# Substitutions in an antibody Fv against a stress-response A/B barrel protein

The starting antibody covered a strand of the target bearing basic and aromatic side chains, the loop leading into it, and a hydrophobic patch on a nearby helix. The target was a stress-response A/B barrel domain-containing protein from Verrucomicrobiota.

Target sequence: MQYPERRFSTIDFLQELGILGQMITHVVVFWLDKPYGENRERLLAATKLLGKIAGADNFRAGVTVPSSRGVVDDSFAVAISMDFADQEAADSYQAHPEHQKFIQEAVKPLVKRFVVYDFGEA

Starting Fv: VH: EVQLVQSGAEVKKPGSSVKVSCKASGGTSNNYVTSWVRQAPGQGLEWMGVINPILGIINYAQKFQGRVTITADESTSTAYMELSSLRSEDTAVYYCAREEQGPHPDISWGQGTLVTVSS VL: NFMLTQPHSVSESPGKTVTISCTRSSGSNGGGSVQWYQQRPGSAPTTVIYENKNRPSGVPDRFSGSIDSSSNSASLTISGLKTEDEADYYCQSRVSSSYSYVFGGGTKLTVL

Predicted complex (target, then binder):
């Protein structure tokens, strides 16, 4: 049960050798006082600018999807996800001027609370 | 379960300063804010200011601007409030309140610190 | 830059229901969610409602919170009143643009 051919990127090769760090998926969930309305749209628009920062791969931003399932927490307003090649890329993203601007102009005035989840391969 | 323990009661002269501490235990999250609230005898709760160390936010109520300083020491999980140029009307119980900012918010109150300003 | 107005006092008999109102002034610039605090005589406040309607662990379900956006108000409702509910109650909200907090003046609940 073998695939015909497998392409092996330079990043995959260096990760196999232990030279590059492990990829990190970065997830942030934001709560607002109201999970809808003008402030949600302002926050969502501001988060999409984060996806333009170099190193923020596979960027996604969206709003909560209502659910009748009790295990689904749909009380938040906006969530984002992105991938970093390693910890250095994550640190560069955090230090980026556009990220700092997002904190000052969107998070401080609009966000009630938030949580960050980072995960990667074991 | 976060518990907040404040420093003990103080008696101060007019014109002096007081620094009240608020030590958190039982929590491991660093995503929180601390507010300081006072209550003069027979009066209601009066907000003084807030600190969020993670976001670098410090804000004071206008009434106390210029006399109050709020700080935090993350290594000891302790917040501080210093009130200067004390007057007799600053006699009150001073409370800290800590609000968790993550997915499961919780608001805890310290036991209060009585500050008496008398000549 | 808004005020929160509460009735100065309310009273009701054991076993009955009381509602305490908390009204924002008309000049509101987008107040945040409402918290409710209980303060028994000689004690520190404790949280009974956060984010409009949520109860912290250990708070009985006879305490409930609600908001009414059309009247710019919040309410704390206590059903099945017990003598131990006799306390001062404060509402609180945040000014969303400045990390600035506003407390209501407090309501003394007497259980007769």
């Amino acid at each position: 049960m073998q695939y015909p051919e497998r392409r092996f990127s330079t990043i995959d090769f260096l990760q196999e050798l232990g030279i590059l760090g492990q990829m990190i998926t970065h997830v942030v969930v934001f709560w607002l006082d109201k999970p809808y309305g003008e402030n949600r749209e302002r926050l969502l628009a501001a988060t999409k600018l984060l996806g333009k920062i170099a190193g923020a791969d596979n960027f996604r931003a969206g709003v909560t999807v209502p659910s009748s399932r009790g295990v689904v927490d749909d009380s938040f307003a906006v969530a984002i996800s992105m991938d970093f090649a390693d910890q250095e890329a994550a640190d560069s993203y955090q230090a980026h001027p556009e990220h700092q601007k997002f904190i000052q102009e969107a998070v401080k005035p609009l966000v009630k609370r938030f949580v960050v989840y980072d995960f990667g391969e074991a | 379960e976060v518990q907040l323990v404040q420093s003990g009661a103080e008696v101060k002269k007019p014109g002096s300063s007081v620094k009240v501490s608020c030590k958190a235990s039982g929590g491991t999250s660093n995503n929180y804010v601390t507010s300081w609230v006072r209550q003069a005898p027979g009066q209601g709760l009066e907000w003084m200011g807030v600190i969020n160390p993670i976001l670098g936010i410090i804000n004071y109520a206008q009434k106390f601007q210029g006399r109050v300083t709020i700080t935090a020491d993350e290594s000891t999980s302790t917040a501080y409030m210093e009130l200067s140029s004390l007057r007799s009307e600053d006699t009150a119980v001073y409370y800290c309140a800590r609000e968790e900012q993550g997915p499961h918010p919780d608001i805890s109150w310290g036991q209060g610190t009585l500050v008496t300003v008398s000549s | 830059n808004f005020m929160l107005t509460q009735p100065h006092s309310v009273s009701e008999s054991p076993g009955k229901t009381v509602t305490i109102s908390c009204t924002r002034s008309s000049g509101s610039n987008g107040g945040g969610s409402v918290q409710w605090y209980q303060q028994r005589p000689g004690s520190a406040p404790t949280t009974v409602i956060y984010e409009n309607k949520n109860r912290p662990s250990g708070v009985p379900d006879r305490f409930s919170g609600s908001i009414d956006s059309s009247s710019n108000s919040a309410s704390l409702t206590i059903s099945g009143l017990k003598t131990e509910d006799e306390a001062d109650y404060y509402c609180q909200s945040r000014v969303s643009s400045s990390y600035s907090y506003v407390f209501g003046g407090g309501t003394k609940l007497t259980v007769l």

All structures and outcomes below came from computational prediction, not laboratory measurement. Residues are numbered sequentially along each chain rather than by an antibody scheme.

Initially, heavy-chain Leu55 lay against target Ile103, Val107 and Phe114, while CDR-H3 gathered around target Arg113. Light-chain Glu51 formed salt bridges with target Lys112 and Arg113. Each trial modified the best design so far, called the parent.

## Trial 1: light-chain G31F/E51D/N52D/Y99W

Light-chain G31F/E51D/N52D/Y99W was predicted to boost binding. In CDR-L1, the Phe31 backbone hydrogen-bonded to target Lys34, where glycine had lacked a stable partner. In CDR-L3, Trp99 bonded to the backbone of target Lys108, a residue tyrosine had only grazed. In CDR-L2, Asp51 preserved the salt bridges and position 52 remained unengaged.

Light-chain Ser33 also gained hydrogen bonds to target Asp33 and Lys112, and light-chain Arg94 paired with that aspartate, while heavy-chain Pro103 left target Val115. The richer polar network may explain the gain, although no substitution was isolated. This variant became the parent.

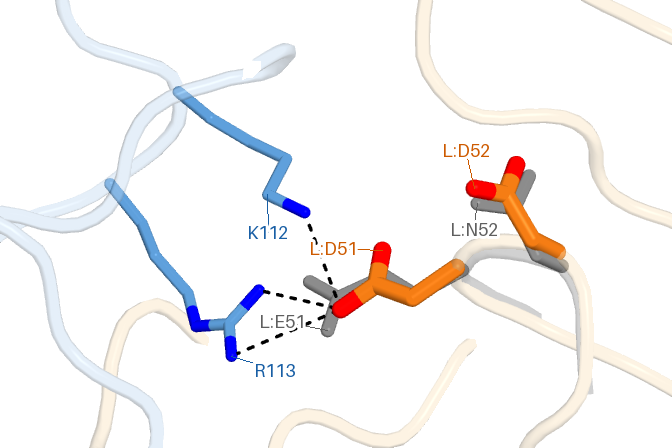
Light-chain E51D/N52D beside target Lys112 and Arg113, with old side chains in gray, new ones in orange and target residues in blue. Only one of the repeated predictions is pictured each time, with dashes for its possible hydrogen bonds; the text goes by what most predictions agree on, which may be fewer bonds.

## Trial 2: heavy-chain G102D and light-chain F31E

With heavy-chain G102D and light-chain F31E, predicted affinity fell. The backbone hydrogen bonds from these positions, to target Arg113 and Lys34 respectively, gave way to glancing contacts, and light-chain Ser33 lost its bond to target Lys112. Neither new carboxylate formed a salt bridge, suggesting that acidic residues needed precise placement even on this basic surface.

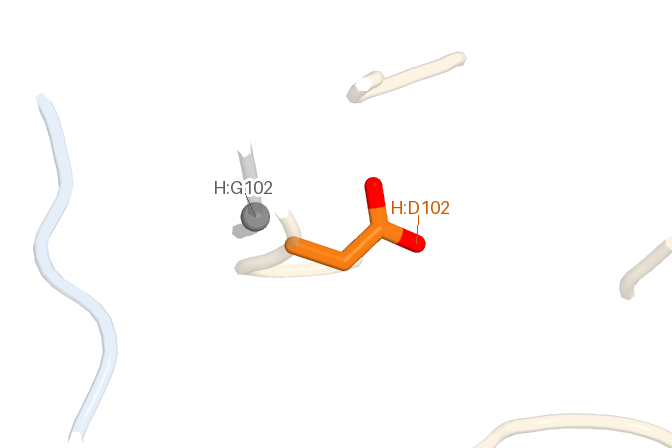
Heavy-chain G102D, with no target residue near enough to be drawn.

## Trial 3: heavy-chain Q101S and light-chain R94F

Heavy-chain Q101S with light-chain R94F left predicted binding essentially unchanged. In CDR-H3, glutamine's packing against target Arg113 was replaced by a serine hydrogen bond to the target Phe114 backbone. In CDR-L3, phenylalanine rested against target Lys112 but forfeited arginine's salt bridge to target Asp33. Light-chain Ser96 added bonds to target Asp33 and Pro109. Gains and losses may have cancelled, and the parent was retained.

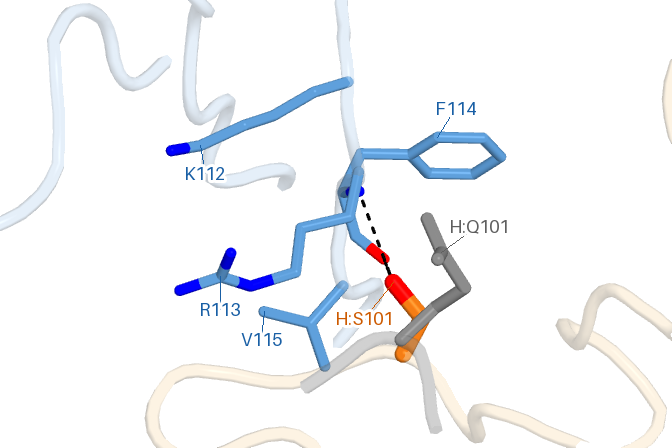
Heavy-chain Q101S alongside target Lys112, Arg113, Phe114 and Val115.

## Trial 4: heavy-chain L55D/G102I and light-chain S97F/W99Y

The modelled interface deteriorated sharply with heavy-chain L55D/G102I and light-chain S97F/W99Y. The antibody could not be placed reliably, so its new contacts were unknown. In the parent, heavy-chain Leu55 had touched target Val107 and Phe114, heavy-chain Gly102 and light-chain Trp99 had supplied hydrogen bonds, and light-chain Ser97 had skimmed target Pro109. Burying a charge in the hydrophobic patch was one plausible cause, though the other substitutions could have contributed.

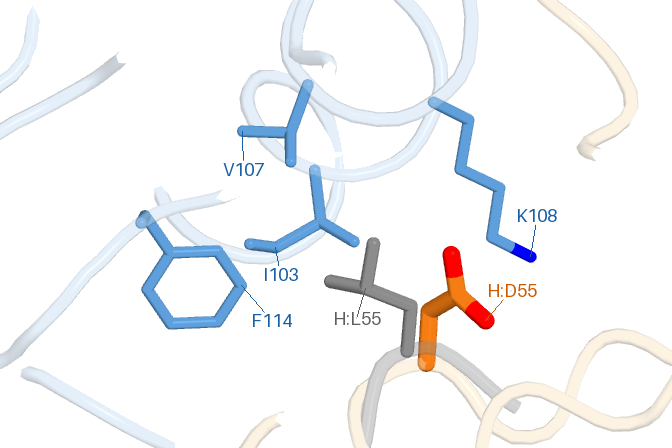
Heavy-chain L55D, overlaid on the parent's pose, with target Ile103, Val107, Lys108 and Phe114.

## Trial 5: heavy-chain L55D/E99Q/P103L and light-chain S33T

Heavy-chain L55D/E99Q/P103L with light-chain S33T came out far behind in the prediction. Again, no trustworthy arrangement emerged. Besides Leu55, the variant altered heavy-chain Pro103, which had lain against target Trp31, heavy-chain Glu99 at the fringe of target Arg113, and the hydrogen-bonding light-chain Ser33. The recurrence of L55D strengthened the suspicion against it without proving it responsible.

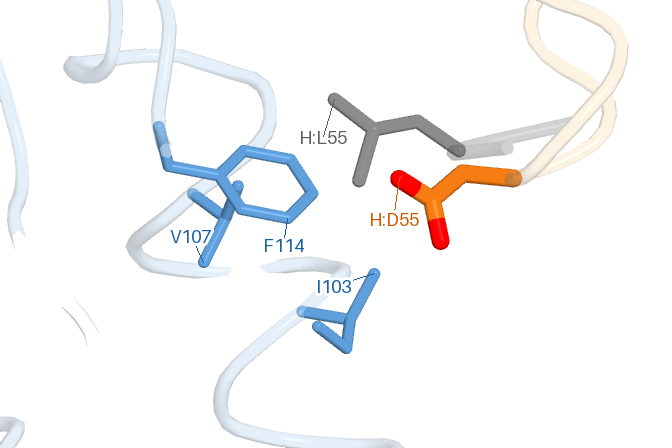
Heavy-chain L55D, superimposed on the parent's pose, near target Ile103, Val107 and Phe114.

## Trial 6: heavy-chain L55F

Heavy-chain L55F alone was predicted to diminish binding. The CDR-H2 phenylalanine kept contact with target Phe114 and reached Ile103, but lost leucine's packing against target Val107 and its backbone hydrogen bond to Lys108. Hydrophobicity was apparently insufficient, as the larger, flat ring seemed to fit less well than a branched aliphatic side chain.

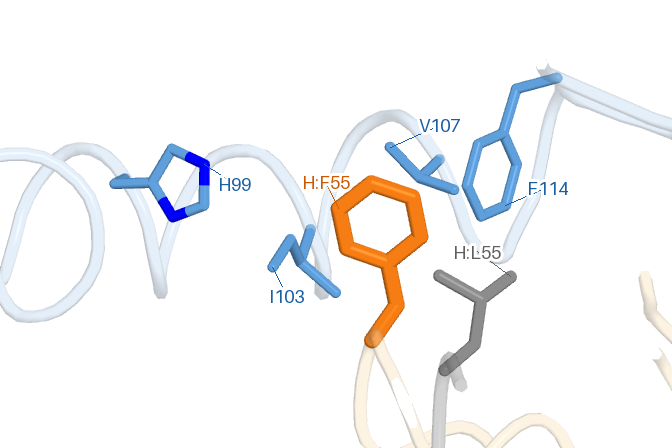
Heavy-chain L55F among target His99, Ile103, Val107 and Phe114.

## Trial 7: heavy-chain I57Y/P105T

Predicted affinity fell steeply with heavy-chain I57Y/P105T. Tyr57 in CDR-H2 lay against target Lys108 as isoleucine had, whereas Thr105 scarcely reached target Arg113, against which proline had packed. Removing the rigid proline may also have loosened CDR-H3. However, contacts were gained elsewhere, including a bond from light-chain Trp99 to the target Val111 backbone, so contacts alone did not explain the size of the drop.

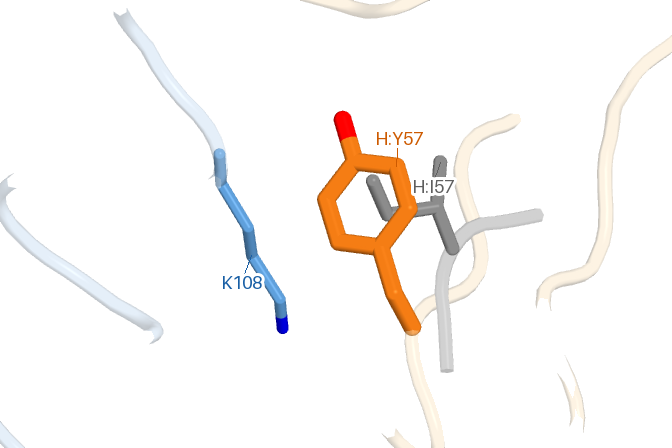
Heavy-chain I57Y next to target Lys108.

## Trial 8: heavy-chain Q101S and light-chain S33Y/D51E/W99R

Combining heavy-chain Q101S with light-chain S33Y/D51E/W99R was expected to hurt binding. Light-chain Tyr33 spread over target Asp33, Lys34 and Lys112 without reproducing serine's hydrogen bonds. Light-chain Glu51 kept the salt bridges, and Arg99 bonded to the target backbone at Lys108 and Val111. Heavy-chain Ser101 again exchanged packing against target Arg113 for a bond to Phe114. The lost light-chain Ser33 bonds may have mattered, but these mixed changes gave no clear explanation.

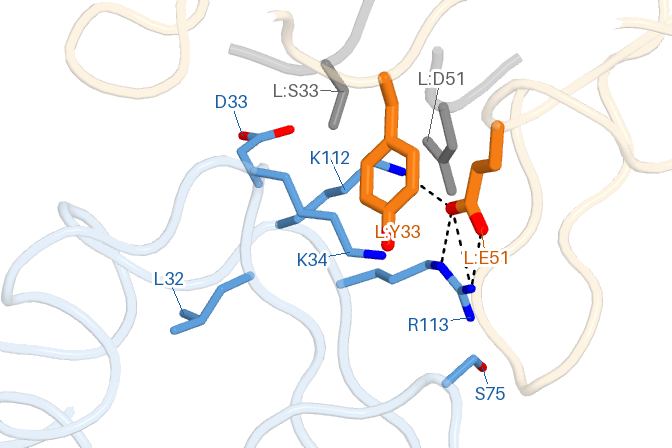
Light-chain S33Y/D51E with target residues including Asp33, Lys34, Lys112 and Arg113.

## Trial 9: heavy-chain Q101G and light-chain R94S

Heavy-chain Q101G with light-chain R94S came out behind in the prediction. Glycine gave up the packing against target Arg113 and only brushed Phe114. Serine still reached target Asp33, but through a hydrogen bond instead of a salt bridge. Shortening either side chain could have been costly, through reduced contact area or lost charge pairing.

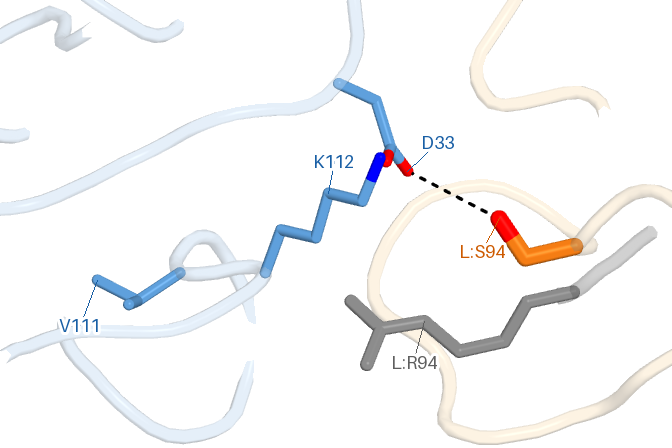
Light-chain R94S near target Asp33, Val111 and Lys112.

## Trial 10: heavy-chain I54T and light-chain G32F/S33R/D51E

Heavy-chain I54T with light-chain G32F/S33R/D51E was predicted to diminish binding greatly. Heavy-chain position 54 remained marginal to target Phe114, and light-chain Phe32 found no lasting partner. Light-chain Arg33 lost serine's hydrogen bonds and lay against target Lys112, while light-chain Glu51 paired only with target Arg113. That lysine thus lost an acidic partner and acquired a positive neighbour, probably an unfavorable combination.

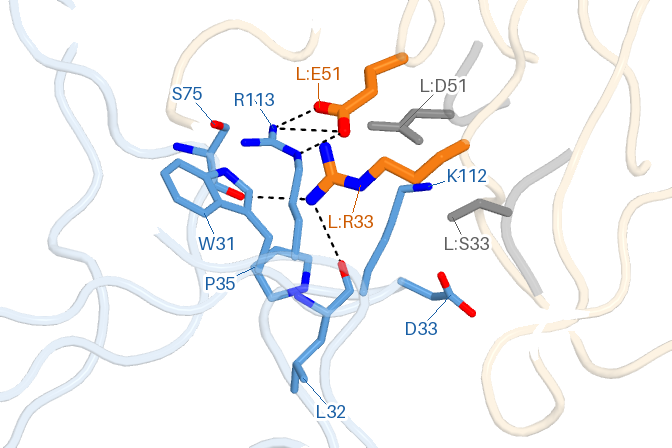
Light-chain S33R/D51E with target residues including Trp31, Asp33, Lys112 and Arg113.

## Trial 11: heavy-chain N52L and light-chain N29S/D51E/R94Y

The modelled interface deteriorated with heavy-chain N52L and light-chain N29S/D51E/R94Y. Heavy-chain Leu52 gained contact with target Phe114, but nearby Leu55 exchanged target Val107 and Lys108 for Ile103, echoing L55F. In the light chain, Tyr94 lost the salt bridge to target Asp33, and Ser33 lost its bond to the same residue. Light-chain Ser29 merely grazed target Pro35, and Glu51 maintained the existing charge pairs. Losses in either chain could account for the result.

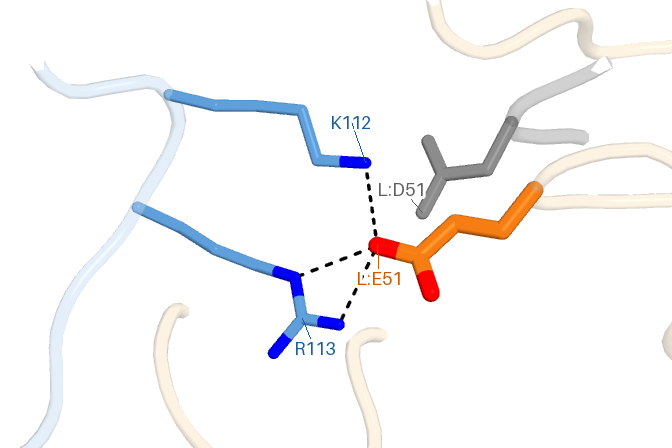
Light-chain D51E facing target Lys112 and Arg113.

## Trial 12: light-chain S33D

Predicted affinity rose with light-chain S33D. Serine had hydrogen-bonded to target Asp33 and Lys112. Aspartate instead packed against that lysine, formed a salt bridge with it and hydrogen-bonded to target Tyr36. Light-chain Asp52 now paired with target Lys34, and light-chain Ser97 settled against target Pro109. These gains apparently outweighed any repulsion from the nearby target Asp33, and the variant became the parent.

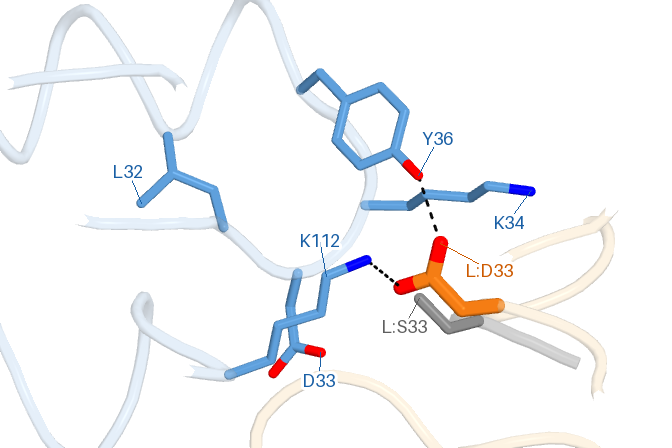
Light-chain S33D amid target Leu32, Asp33, Lys34, Tyr36 and Lys112.

## Trial 13: light-chain R94F

On its own, light-chain R94F was expected to hurt binding. Phenylalanine preserved contact with target Lys112 but lost arginine's packing and salt bridge with target Asp33. Light-chain Ser96 gained a bond to that aspartate, yet the recently acquired contacts with target Tyr36 and Pro109 disappeared. Arginine therefore seemed to support the surrounding network. The neutral result in trial 3 may have reflected the different parent or compensation by heavy-chain Q101S.

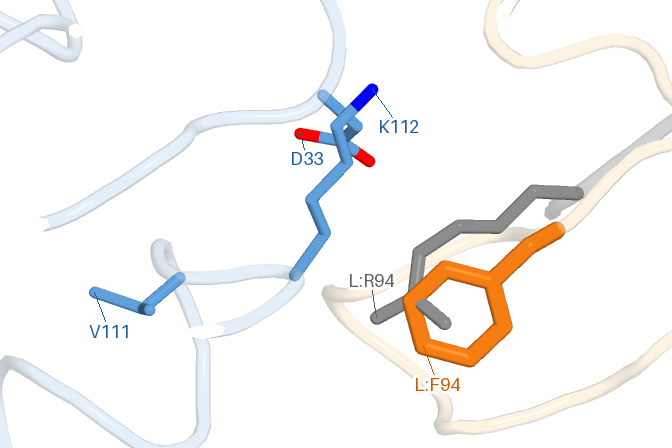
Light-chain R94F beside target Asp33, Val111 and Lys112.

## Trial 14: heavy-chain Q101S and light-chain S97G

Heavy-chain Q101S with light-chain S97G came out ahead in the prediction. Heavy-chain Ser101 once more traded packing against target Arg113 for a hydrogen bond to the Phe114 backbone, and heavy-chain Asn31 gained packing against that phenylalanine. Light-chain Gly97 left target Pro109 and bonded through its backbone to target Asp33, perhaps because glycine allowed CDR-L3 a different conformation. Neither substitution was tested alone, and both were carried forward.

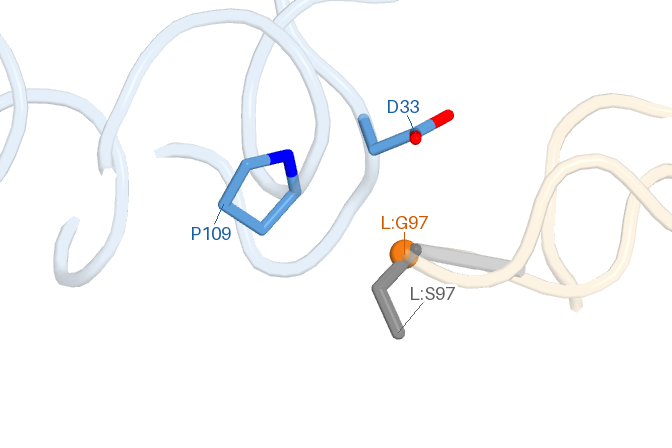
Light-chain S97G with target Asp33 and Pro109.

## Accumulated substitutions: heavy-chain Q101S and light-chain G31F/S33D/E51D/N52D/S97G/Y99W

The trial 14 variant was the best overall. Its interface was modelled with confidence, and it came out far ahead of the starting Fv in the prediction.

Final Fv: VH: EVQLVQSGAEVKKPGSSVKVSCKASGGTSNNYVTSWVRQAPGQGLEWMGVINPILGIINYAQKFQGRVTITADESTSTAYMELSSLRSEDTAVYYCAREESGPHPDISWGQGTLVTVSS VL: NFMLTQPHSVSESPGKTVTISCTRSSGSNGFGDVQWYQQRPGSAPTTVIYDDKNRPSGVPDRFSGSIDSSSNSASLTISGLKTEDEADYYCQSRVSGSWSYVFGGGTKLTVL

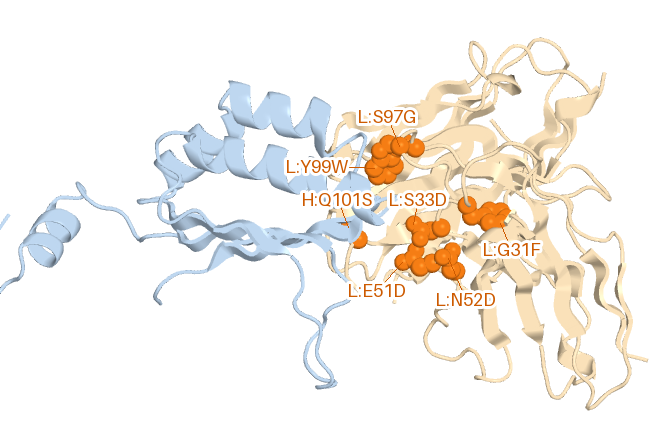
The whole final complex, with the target in pale blue, the binder in pale orange and side chains differing from the start as orange spheres.

## What the predictions favored

At the hydrophobic patch around target Val107 and Phe114, the predictions favored leucine at heavy-chain position 55. Along the target strand, they favored a CDR-H3 with Ser101 and Gly102 for hydrogen bonding, and Pro103 and Pro105 for packing against target Trp31 and Arg113.

In the light chain, the preferred design offered short acidic side chains to the target's basic residues: Asp33 to Lys112, Asp51 to Lys112 and Arg113, and Asp52 to Lys34. Of these, only position 33 was tested alone. Light-chain Arg94 supplied the opposite charge for target Asp33, supported by the Gly97 backbone, while light-chain Trp99 bonded to the target backbone at Lys108.

Single substitutions argued against phenylalanine at heavy-chain position 55 or light-chain position 94. With less certainty, because they came in combinations, the predictions also disfavored aspartate at heavy-chain position 55, bulky or positive side chains at light-chain position 33, and replacement of the CDR-H3 glycine or prolines.